The starting design is an 83-residue minibinder against a MerR family transcriptional regulator from Staphylococcus, possibly a single domain of that protein. All structures and binding outcomes here come from computation, not experiment.

Target sequence: MEQFETSDSAVDLKDIDFAWDQLITDEDELVEAGYPQDLLEKWIKDGVIQPFSPRGNKRHFYSKDVFVATVHHVLQT

Starting design: SKLAKKFKRLVSLAKSKRGQRLVNELFEIMQEIIREKGSEELVNLLIALLNLLIFVYKNVPEEEGEEIIEEVIEKLKEKREKQ

Predicted structure:
């Protein structure tokens, strides 16, 4: 009854053992959450997070990579 | 504070006792980090993390949300022990 209602065009929930580490977010959501864009660009340049653009308009990231990057950055600063 | 306000929002989304315990534990760890290292930039980044957690928690089954928070807690604890 409870479903992951994040519409992910690449994933069918019926056929996959779903895990939170496959959740994606887009750049607009990260900026709205409060991530500075220059920080996101630095993380991309350093290879900390990997952008992908399924149809070439918005960059997407795996949410787990962003959480890990955030925790790592908080603890280093 | 803005951090406490975002935390209250996340607490309200946690319906299970396990979820509530995890969210409270996360808040305690974040407060310790702020007390030790506090800067405006660090506080803002923790707020961004909370905003993202709120967004994800609303869009996944609660058990998945609990796993996300638990992993964030584990990462924060692991790195602090090495400092």
């Amino acid at each position: 009854m409870e479903q992951f209602e994040t519409s992910d065009s690449a994933v069918d929930l019926k056929d996959i053992d779903f895990a939170w580490d496959q959740l994606i977010t887009d750049e607009d959501e990260l900026v709205e959450a409060g991530y500075p864009q220059d920080l996101l660009e630095k993380w991309i340049k350093d290879g900390v997070i990997q952008p992908f653009s399924p149809r070439g308009n918005k960059r997407h990231f795996y949410s787990k990579d962003v959480f890990v990057a955030t925790v790592h950055h908080v603890l280093q600063t | 504070s803005k951090l406490a306000k975002k935390f209250k929002r996340l607490v309200s989304l946690a319906k299970s006792k396990r979820g509530q315990r995890l969210v409270n534990e996360l808040f305690e760890i974040m407060q310790e980090i702020i007390r030790e290292k506090g800067s405006e930039e660090l506080v803002n980044l923790l707020i961004a993390l909370l905003n993202l957690l709120i967004f994800v928690y609303k869009n996944v089954p609660e058990e998945e949300g609990e796993e996300i928070i638990e992993e964030v807690i584990e990462k924060l604890k692991e790195k602090r022990e090495k400092q």

Binder helix 3 lays Leu42, Leu45, Leu46, Leu49, Leu52 and Leu53 along a mostly hydrophobic surface that includes target Phe67, Thr70 and Val74. Its Ala48 and Asn51 meet the target's Ala33–Tyr35 stretch. Helix 4 runs from target Trp20 to target Leu75. Each candidate is compared with the parent sequence, the best design up to that point.

## Candidate 1

Leu52→Phe/Lys75→Ser/Arg80→Tyr/Gln83→Lys is predicted to destabilize the complex. In helix 3, Phe52 keeps the leucine's contacts and adds target Thr25, Tyr35 and Ser63. Positions 75 and 80 remain peripheral, while the tail's Lys83 loses glutamine's hydrogen bond to the target Leu75 backbone. That loss or crowding by the ring could be responsible.

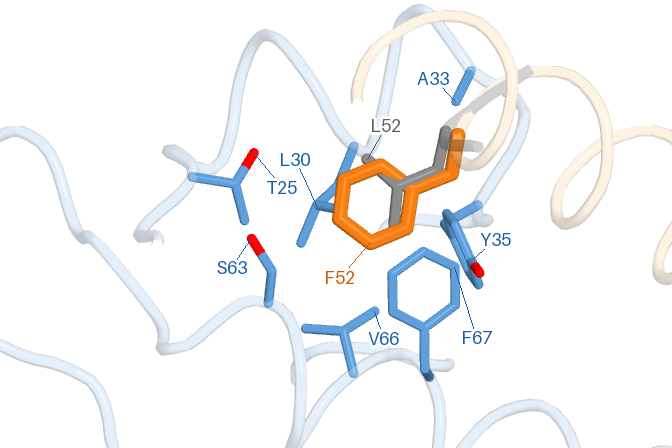
Leu52→Phe near target Leu30, Tyr35 and Phe67, with the old side chain gray, the new one orange and target residues blue. Only one of the repeated predictions is pictured each time, with dashes for its possible hydrogen bonds; the text goes by what most predictions agree on, which may be fewer bonds.

## Candidate 2

Lys2→Arg/Glu67→Arg/Leu76→Phe is predicted to improve binding and becomes the parent sequence. In helix 4, Glu67 lay against target Trp20, whereas Arg67 forms a salt bridge with target Asp17, a plausible gain beside an acidic loop. Phe76 covers target Val71 and Leu75 as leucine did, with a larger hydrophobic face. Position 2 stays off the interface.

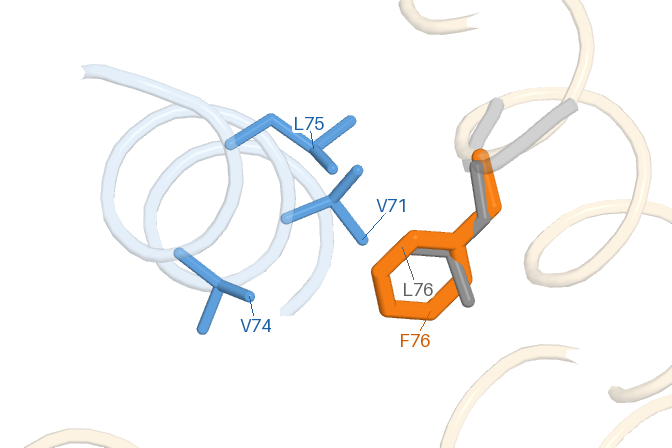
Leu76→Phe beside target Val71, Val74 and Leu75.

## Candidate 3

With Ala48→Gly/Phe55→Lys/Glu64→Thr/Glu71→Ala, the prediction is impaired binding. The pose shifts, and Gly48 gives up alanine's packing on target Gly34 and Tyr35. Lys55 replaces ring packing on target Glu29 with a salt bridge and hydrogen-bonds to the target Ile24 backbone. Thr64 hydrogen-bonds to target Asp17, and Ala71 trades target Trp20 for Leu13. The new polar contacts apparently cannot offset the lost packing.

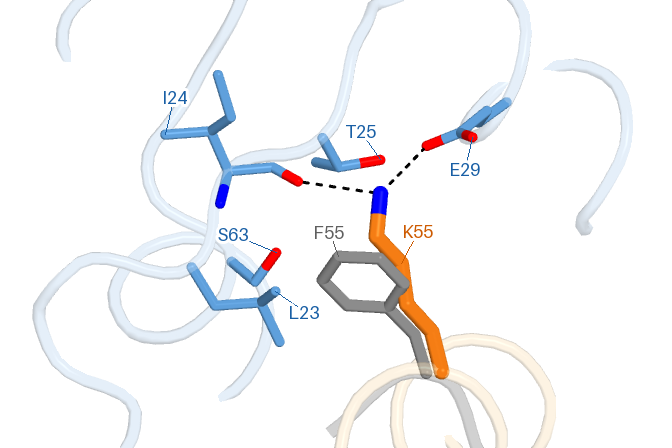
Phe55→Lys near target Ile24 and Glu29, with the old binder laid onto the new pose.

## Candidate 4

Ile33→Tyr/Phe55→Tyr/Lys75→Trp/Lys79→Ser is predicted to destabilize the complex. Both tyrosines keep their predecessors' partners. In helix 4, Trp75 leaves target Val71 for Trp20, Lys64, Phe67 and Val68, while the shorter Ser79 loses target His72. Binder Arg67 also loses its salt bridge and Leu45 some packing, so accommodating the tryptophan may cost more than it brings.

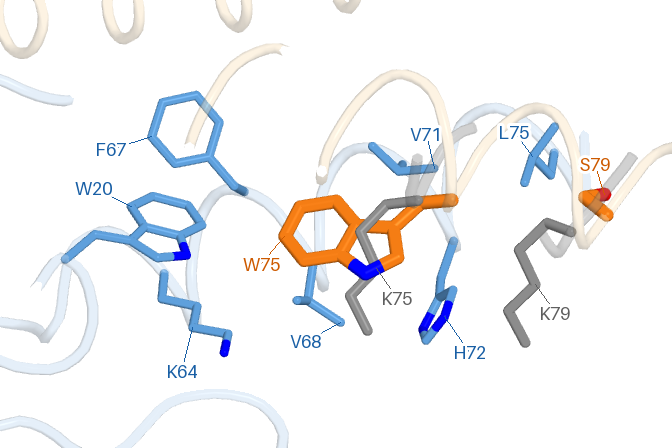
Lys75→Trp/Lys79→Ser with target Trp20, Phe67, Val68, His72 and Leu75.

## Candidate 5

A large destabilization is predicted for Leu53→Phe/Val60→Met/Glu64→Arg. Phe53 still meets target Phe67, and loop residue Met60 still meets target Leu23. Arg64 removes a like-charge approach to target Asp17 and packs on target Phe18 instead of Ala19. These contacts do not explain so large a loss.

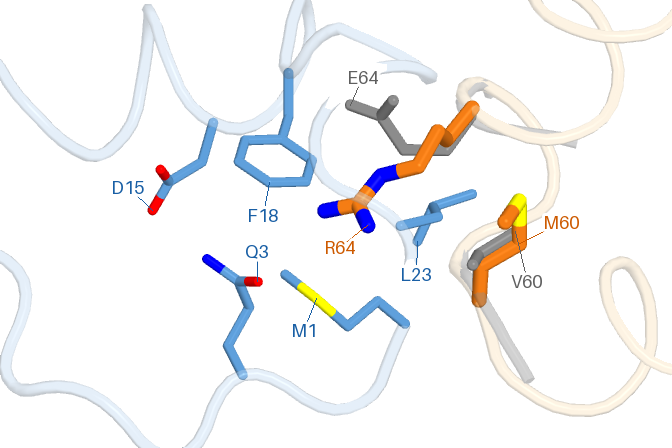
Glu64→Arg/Val60→Met near target Asp15, Phe18 and Leu23, with the old binder laid onto the new pose.

## Candidate 6

Glu64→Thr alone is predicted to stabilize the complex and is carried forward. The helix 4 glutamate packed on target Ala19 but sat close to the negative charge of target Asp17. Threonine only grazes target Trp20 and Leu23, so the gain probably comes from relieving repulsion with a small, neutral side chain. Nearby, binder Ile68 picks up target Leu23 as Val56 loses it.

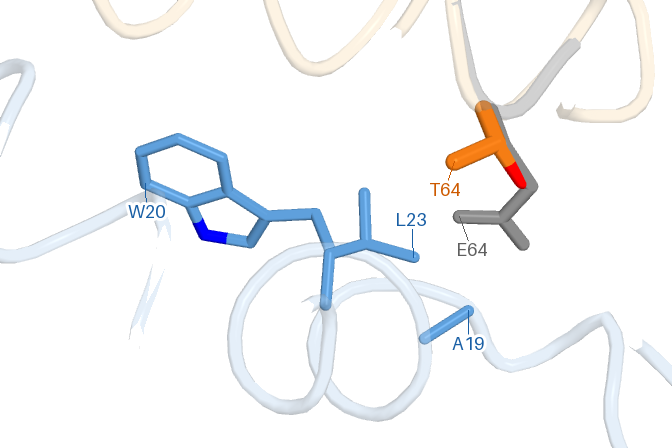
Glu64→Thr near target Ala19, Trp20 and Leu23, with the old binder laid onto the new pose.

## Candidate 7

Ala48→Gly/Asn51→Ala/Glu63→Lys/Lys75→Leu is predicted to impair binding severely. In helix 3, Gly48 loses its packing on target Gly34 and Tyr35, and Ala51 cannot make asparagine's hydrogen bond to the target Ala33 backbone. Lys63 newly reaches target Ile16, and Leu75 keeps lysine's contacts with target Val68 and Val71. The loosened helix 3 is the likelier cause.

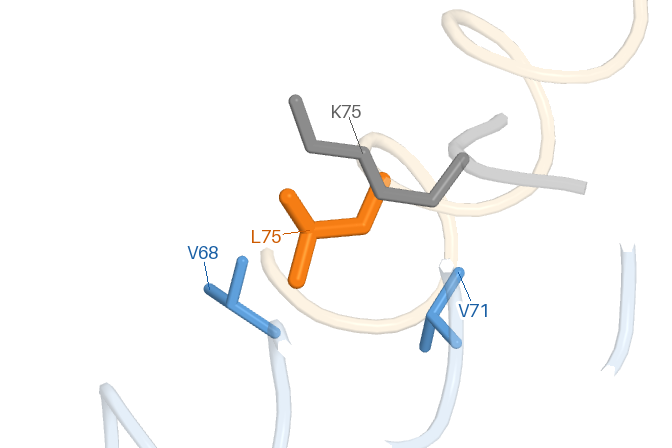
Lys75→Leu beside target Val68 and Val71.

## Candidate 8

By itself, Ala48→Gly is predicted to destabilize the complex greatly. Alanine's methyl group fits against target Gly34 and Tyr35, whereas glycine only skims target Ala33 and Tyr35. Binder Lys37 also loses a hydrogen bond to the target Val74 backbone, and Arg67 its packing on target Trp20. Glycine probably leaves a gap and makes helix 3 more flexible, which could account for much of the loss in candidates 3 and 7.

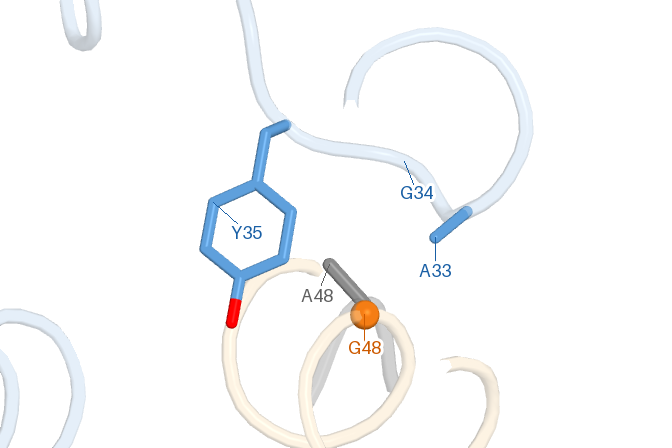
Ala48→Gly opposite target Ala33, Gly34 and Tyr35.

## Candidate 9

For Leu46→Phe/Leu49→Asn/Lys75→Tyr, binding is predicted to be sharply impaired. Phe46 stays on target Val74, and Tyr75 adds packing and a hydrogen bond with target His72. Asn49 keeps leucine's partners, target Phe67 and Thr70, and hydrogen-bonds to target Tyr35. Burying its amide in this hydrophobic patch probably costs more than that bond repays, though the mutation is not isolated.

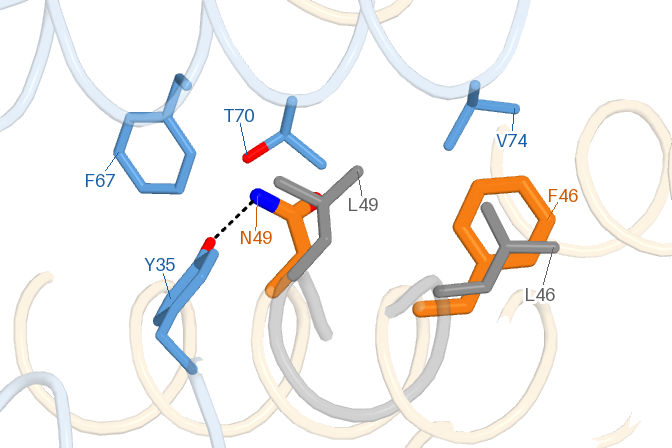
Leu49→Asn/Leu46→Phe with target Tyr35, Phe67, Thr70 and Val74.

## Candidate 10

Val11→Met leaves predicted binding essentially unchanged, and the parent sequence stays. Neither side chain makes steady target contact from this helix 1 position, consistent with a neutral swap.

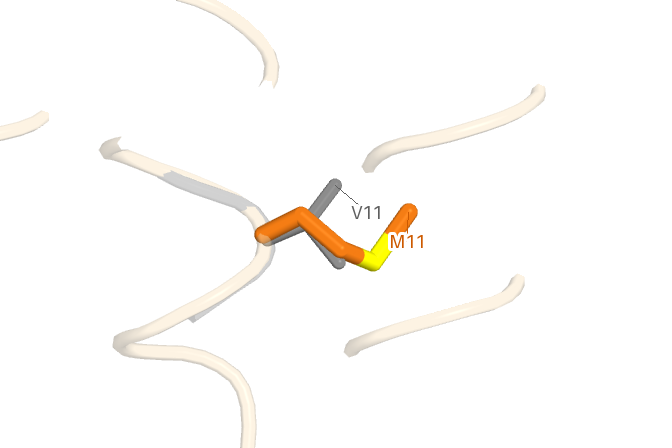
Val11→Met with the old binder laid onto the new pose and no target residue close enough to draw.

## Candidate 11

Lys75→Ala makes little difference to the predicted stability of the complex and is not kept. Alanine retains target Val71 but loses Val68, while binder Leu45 gains target Thr70 and Val74. In this pose, the long lysine side chain seems dispensable.

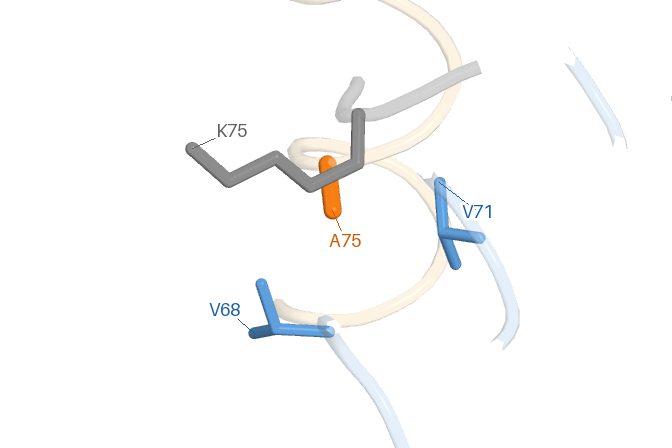
Lys75→Ala beside target Val68 and Val71.

## Candidate 12

Asn44→Ser/Val56→Ile/Val60→Ala/Glu78→Lys is predicted to improve binding, giving a new parent sequence. In helix 3, Val56 hardly reached the target, but the longer Ile56 packs on target Trp20, Leu23 and Phe67. Ala60 relinquishes valine's packing on target Leu23, and positions 44 and 78 make no steady contact.

The pose shifts: binder Leu45 and Leu49 gain packing along the target's Thr70–Val74 stretch, while Lys37 loses its hydrogen bonds to the target backbone. Better filling of the hydrophobic surface is a plausible explanation, although no single mutation can be credited.

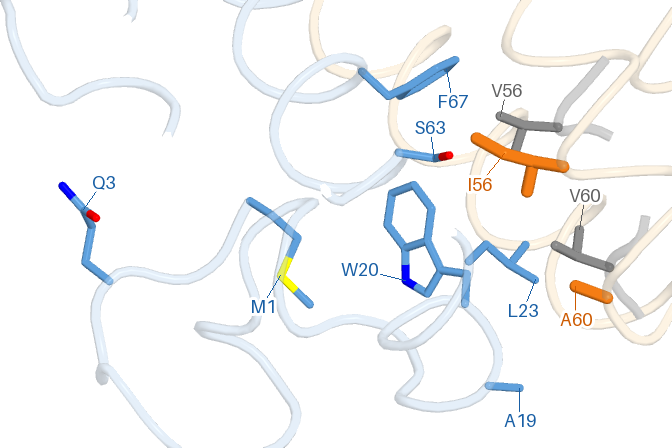
Val56→Ile/Val60→Ala near target Ala19, Trp20, Leu23 and Phe67.

## Candidate 13

Ala48→Gly/Asn51→Ala/Lys75→Leu/Phe76→Tyr is predicted to destabilize the complex substantially. Gly48 and Ala51 again release the target's Ala33–Tyr35 stretch. In the current parent sequence, Lys75 forms a salt bridge with target Asp12, which leucine cannot make. Tyr76 keeps target Leu75 but loses Val74. Given candidate 8, the glycine alone may explain much of the drop.

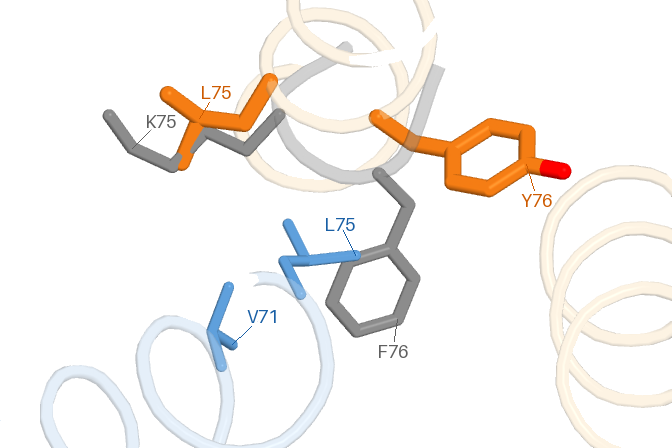
Lys75→Leu/Phe76→Tyr near target Val71 and Leu75, with the old binder laid onto the new pose.

## Candidate 14

Leu42→Ile/Ile47→Val/Leu52→Asp/Phe76→Trp is predicted to impair binding. Asp52 retains target Phe67 but loses Tyr35 and Val66, and its charge probably suits this hydrophobic site poorly. Ile42 pulls back from target Val74, and Val47 loses a faint contact with target Ala33. Trp76 adds packing and a backbone hydrogen bond at target Val71, but the pose shifts and binder Asn51 loses its own hydrogen bond.

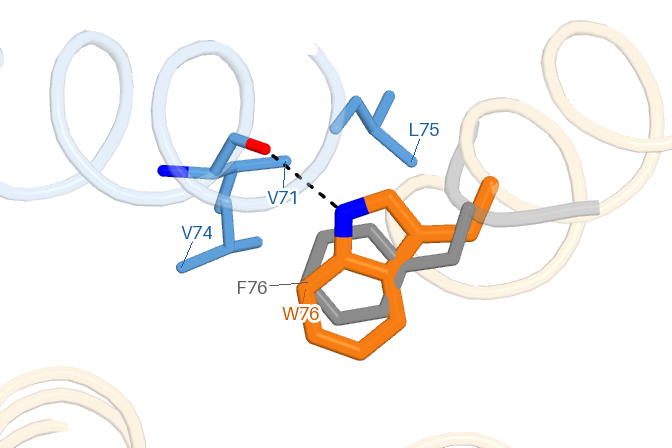
Phe76→Trp with target Val71, Val74 and Leu75, the old binder laid onto the new pose.

## Candidate 15

Leu46→Ile/Ala48→Val/Leu49→Val/Ala60→Leu is predicted to impair binding drastically. The binder cannot be placed reliably, so its new contacts are unknown. Previously, Leu46 covered target Val74, Ala48 met target Gly34 and Tyr35, and Leu49 spanned target Phe67, Thr70 and Val71, with Ala60 peripheral. The β-branched replacements may weaken helix 3 and fit these sites badly.

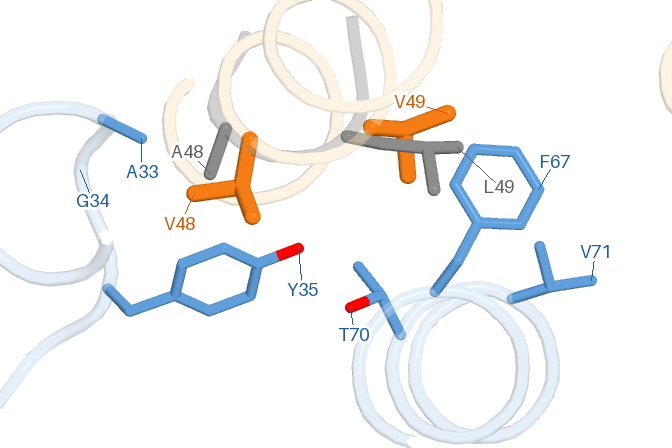
Leu49→Val/Ala48→Val near target Gly34, Tyr35, Phe67 and Thr70, with the variant laid onto the earlier design's pose.

## Candidate 16

The charge reversal Lys75→Glu is predicted to destabilize the complex. The salt bridge to target Asp12 and packing on target Leu75 give way to contacts with target Val68, Val71 and His72, including a hydrogen bond to the histidine. The pose shifts, and binder Leu49, Leu52 and Phe55 each lose packing. Lysine seems to matter here because it pairs with Asp12, which it did not when alanine was tolerated.

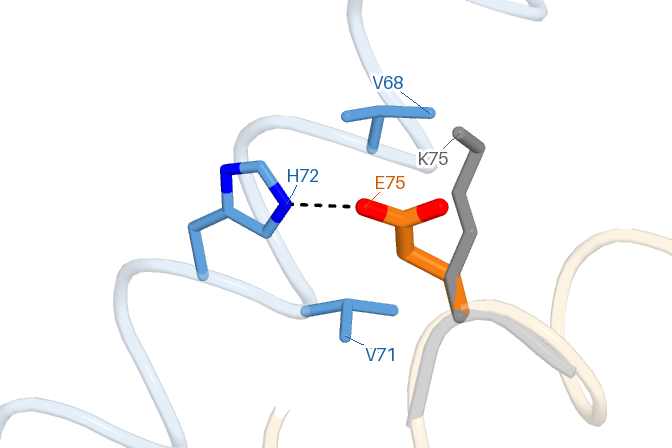
Lys75→Glu near target Val68, Val71 and His72, with the old binder laid onto the new pose.

## Candidate 17

Lys37→Phe/Asn59→Gln/Ile68→Tyr is predicted to impair binding heavily. Position 37 in helix 2 remains peripheral, and Gln59 loses asparagine's contact with target Leu23. In helix 4, Tyr68 keeps target Trp20 and Phe67, trades Ile16 for Ser63 and Lys64, and hydrogen-bonds to the Trp20 backbone. Binder Leu45, Leu49 and Phe55 lose contacts, suggesting that the larger ring disturbs neighboring packing.

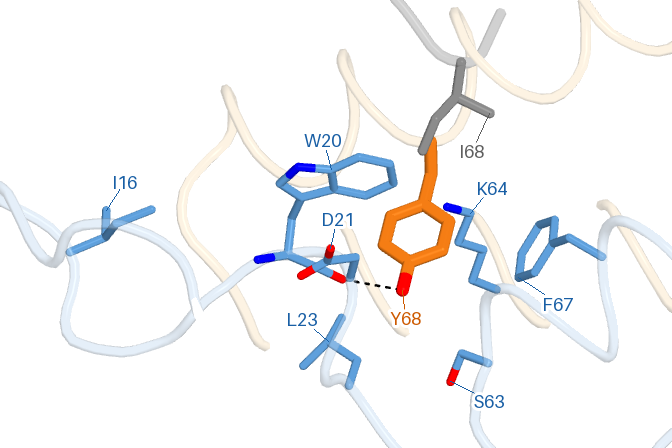
Ile68→Tyr among target Ile16, Trp20, Ser63, Lys64 and Phe67.

## The resulting design

Candidate 12 is the best overall, with a confidently modelled interface and predicted binding far better than the starting design's. It carries Lys2→Arg/Asn44→Ser/Val56→Ile/Val60→Ala/Glu64→Thr/Glu67→Arg/Leu76→Phe/Glu78→Lys.

Final sequence: SRLAKKFKRLVSLAKSKRGQRLVNELFEIMQEIIREKGSEELVSLLIALLNLLIFIYKNAPEETGERIIEEVIEKFKKKREKQ

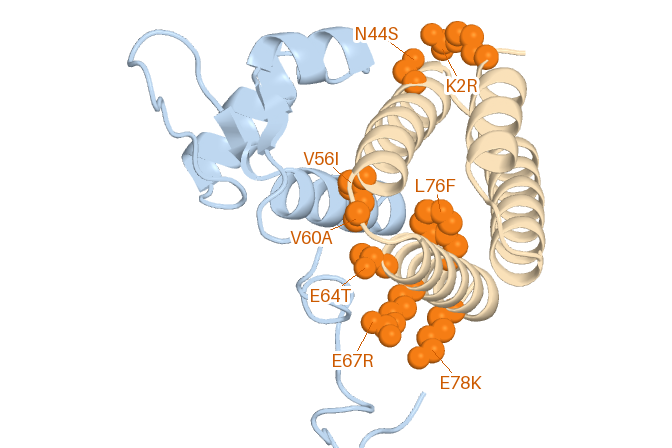
The whole final complex, with the target pale blue, the binder pale orange and side chains that differ from the start as orange spheres.

## What the target wants

The predictions favor a continuous hydrophobic face over target Trp20, Leu23, Phe67, Thr70, Val71, Val74 and Leu75. Binder helix 3 supplies leucines at 42, 45, 46, 49, 52 and 53, plus Ile56, and helix 4 adds Ile68, Val72 and Phe76. Binder Ala48 against target Gly34 and Tyr35 has the clearest individual support, with Asn51 bonding to the target backbone beside it.

Along the target's acidic loop, neutral or positive side chains are favored. In the final model, binder Thr64 hydrogen-bonds to target Asp17, Arg67 forms a salt bridge with it, and Lys75 pairs with target Asp12.

The predictions argue against glycine at binder position 48 and glutamate at 64 or 75. Polar residues at 49 or 52, β-branching at 46, 48 and 49, and aromatic rings at 46, 52, 53 or 68 also look unfavorable, though these appear only alongside other mutations. Extra contacts at one position are a poor guide when packing elsewhere is lost.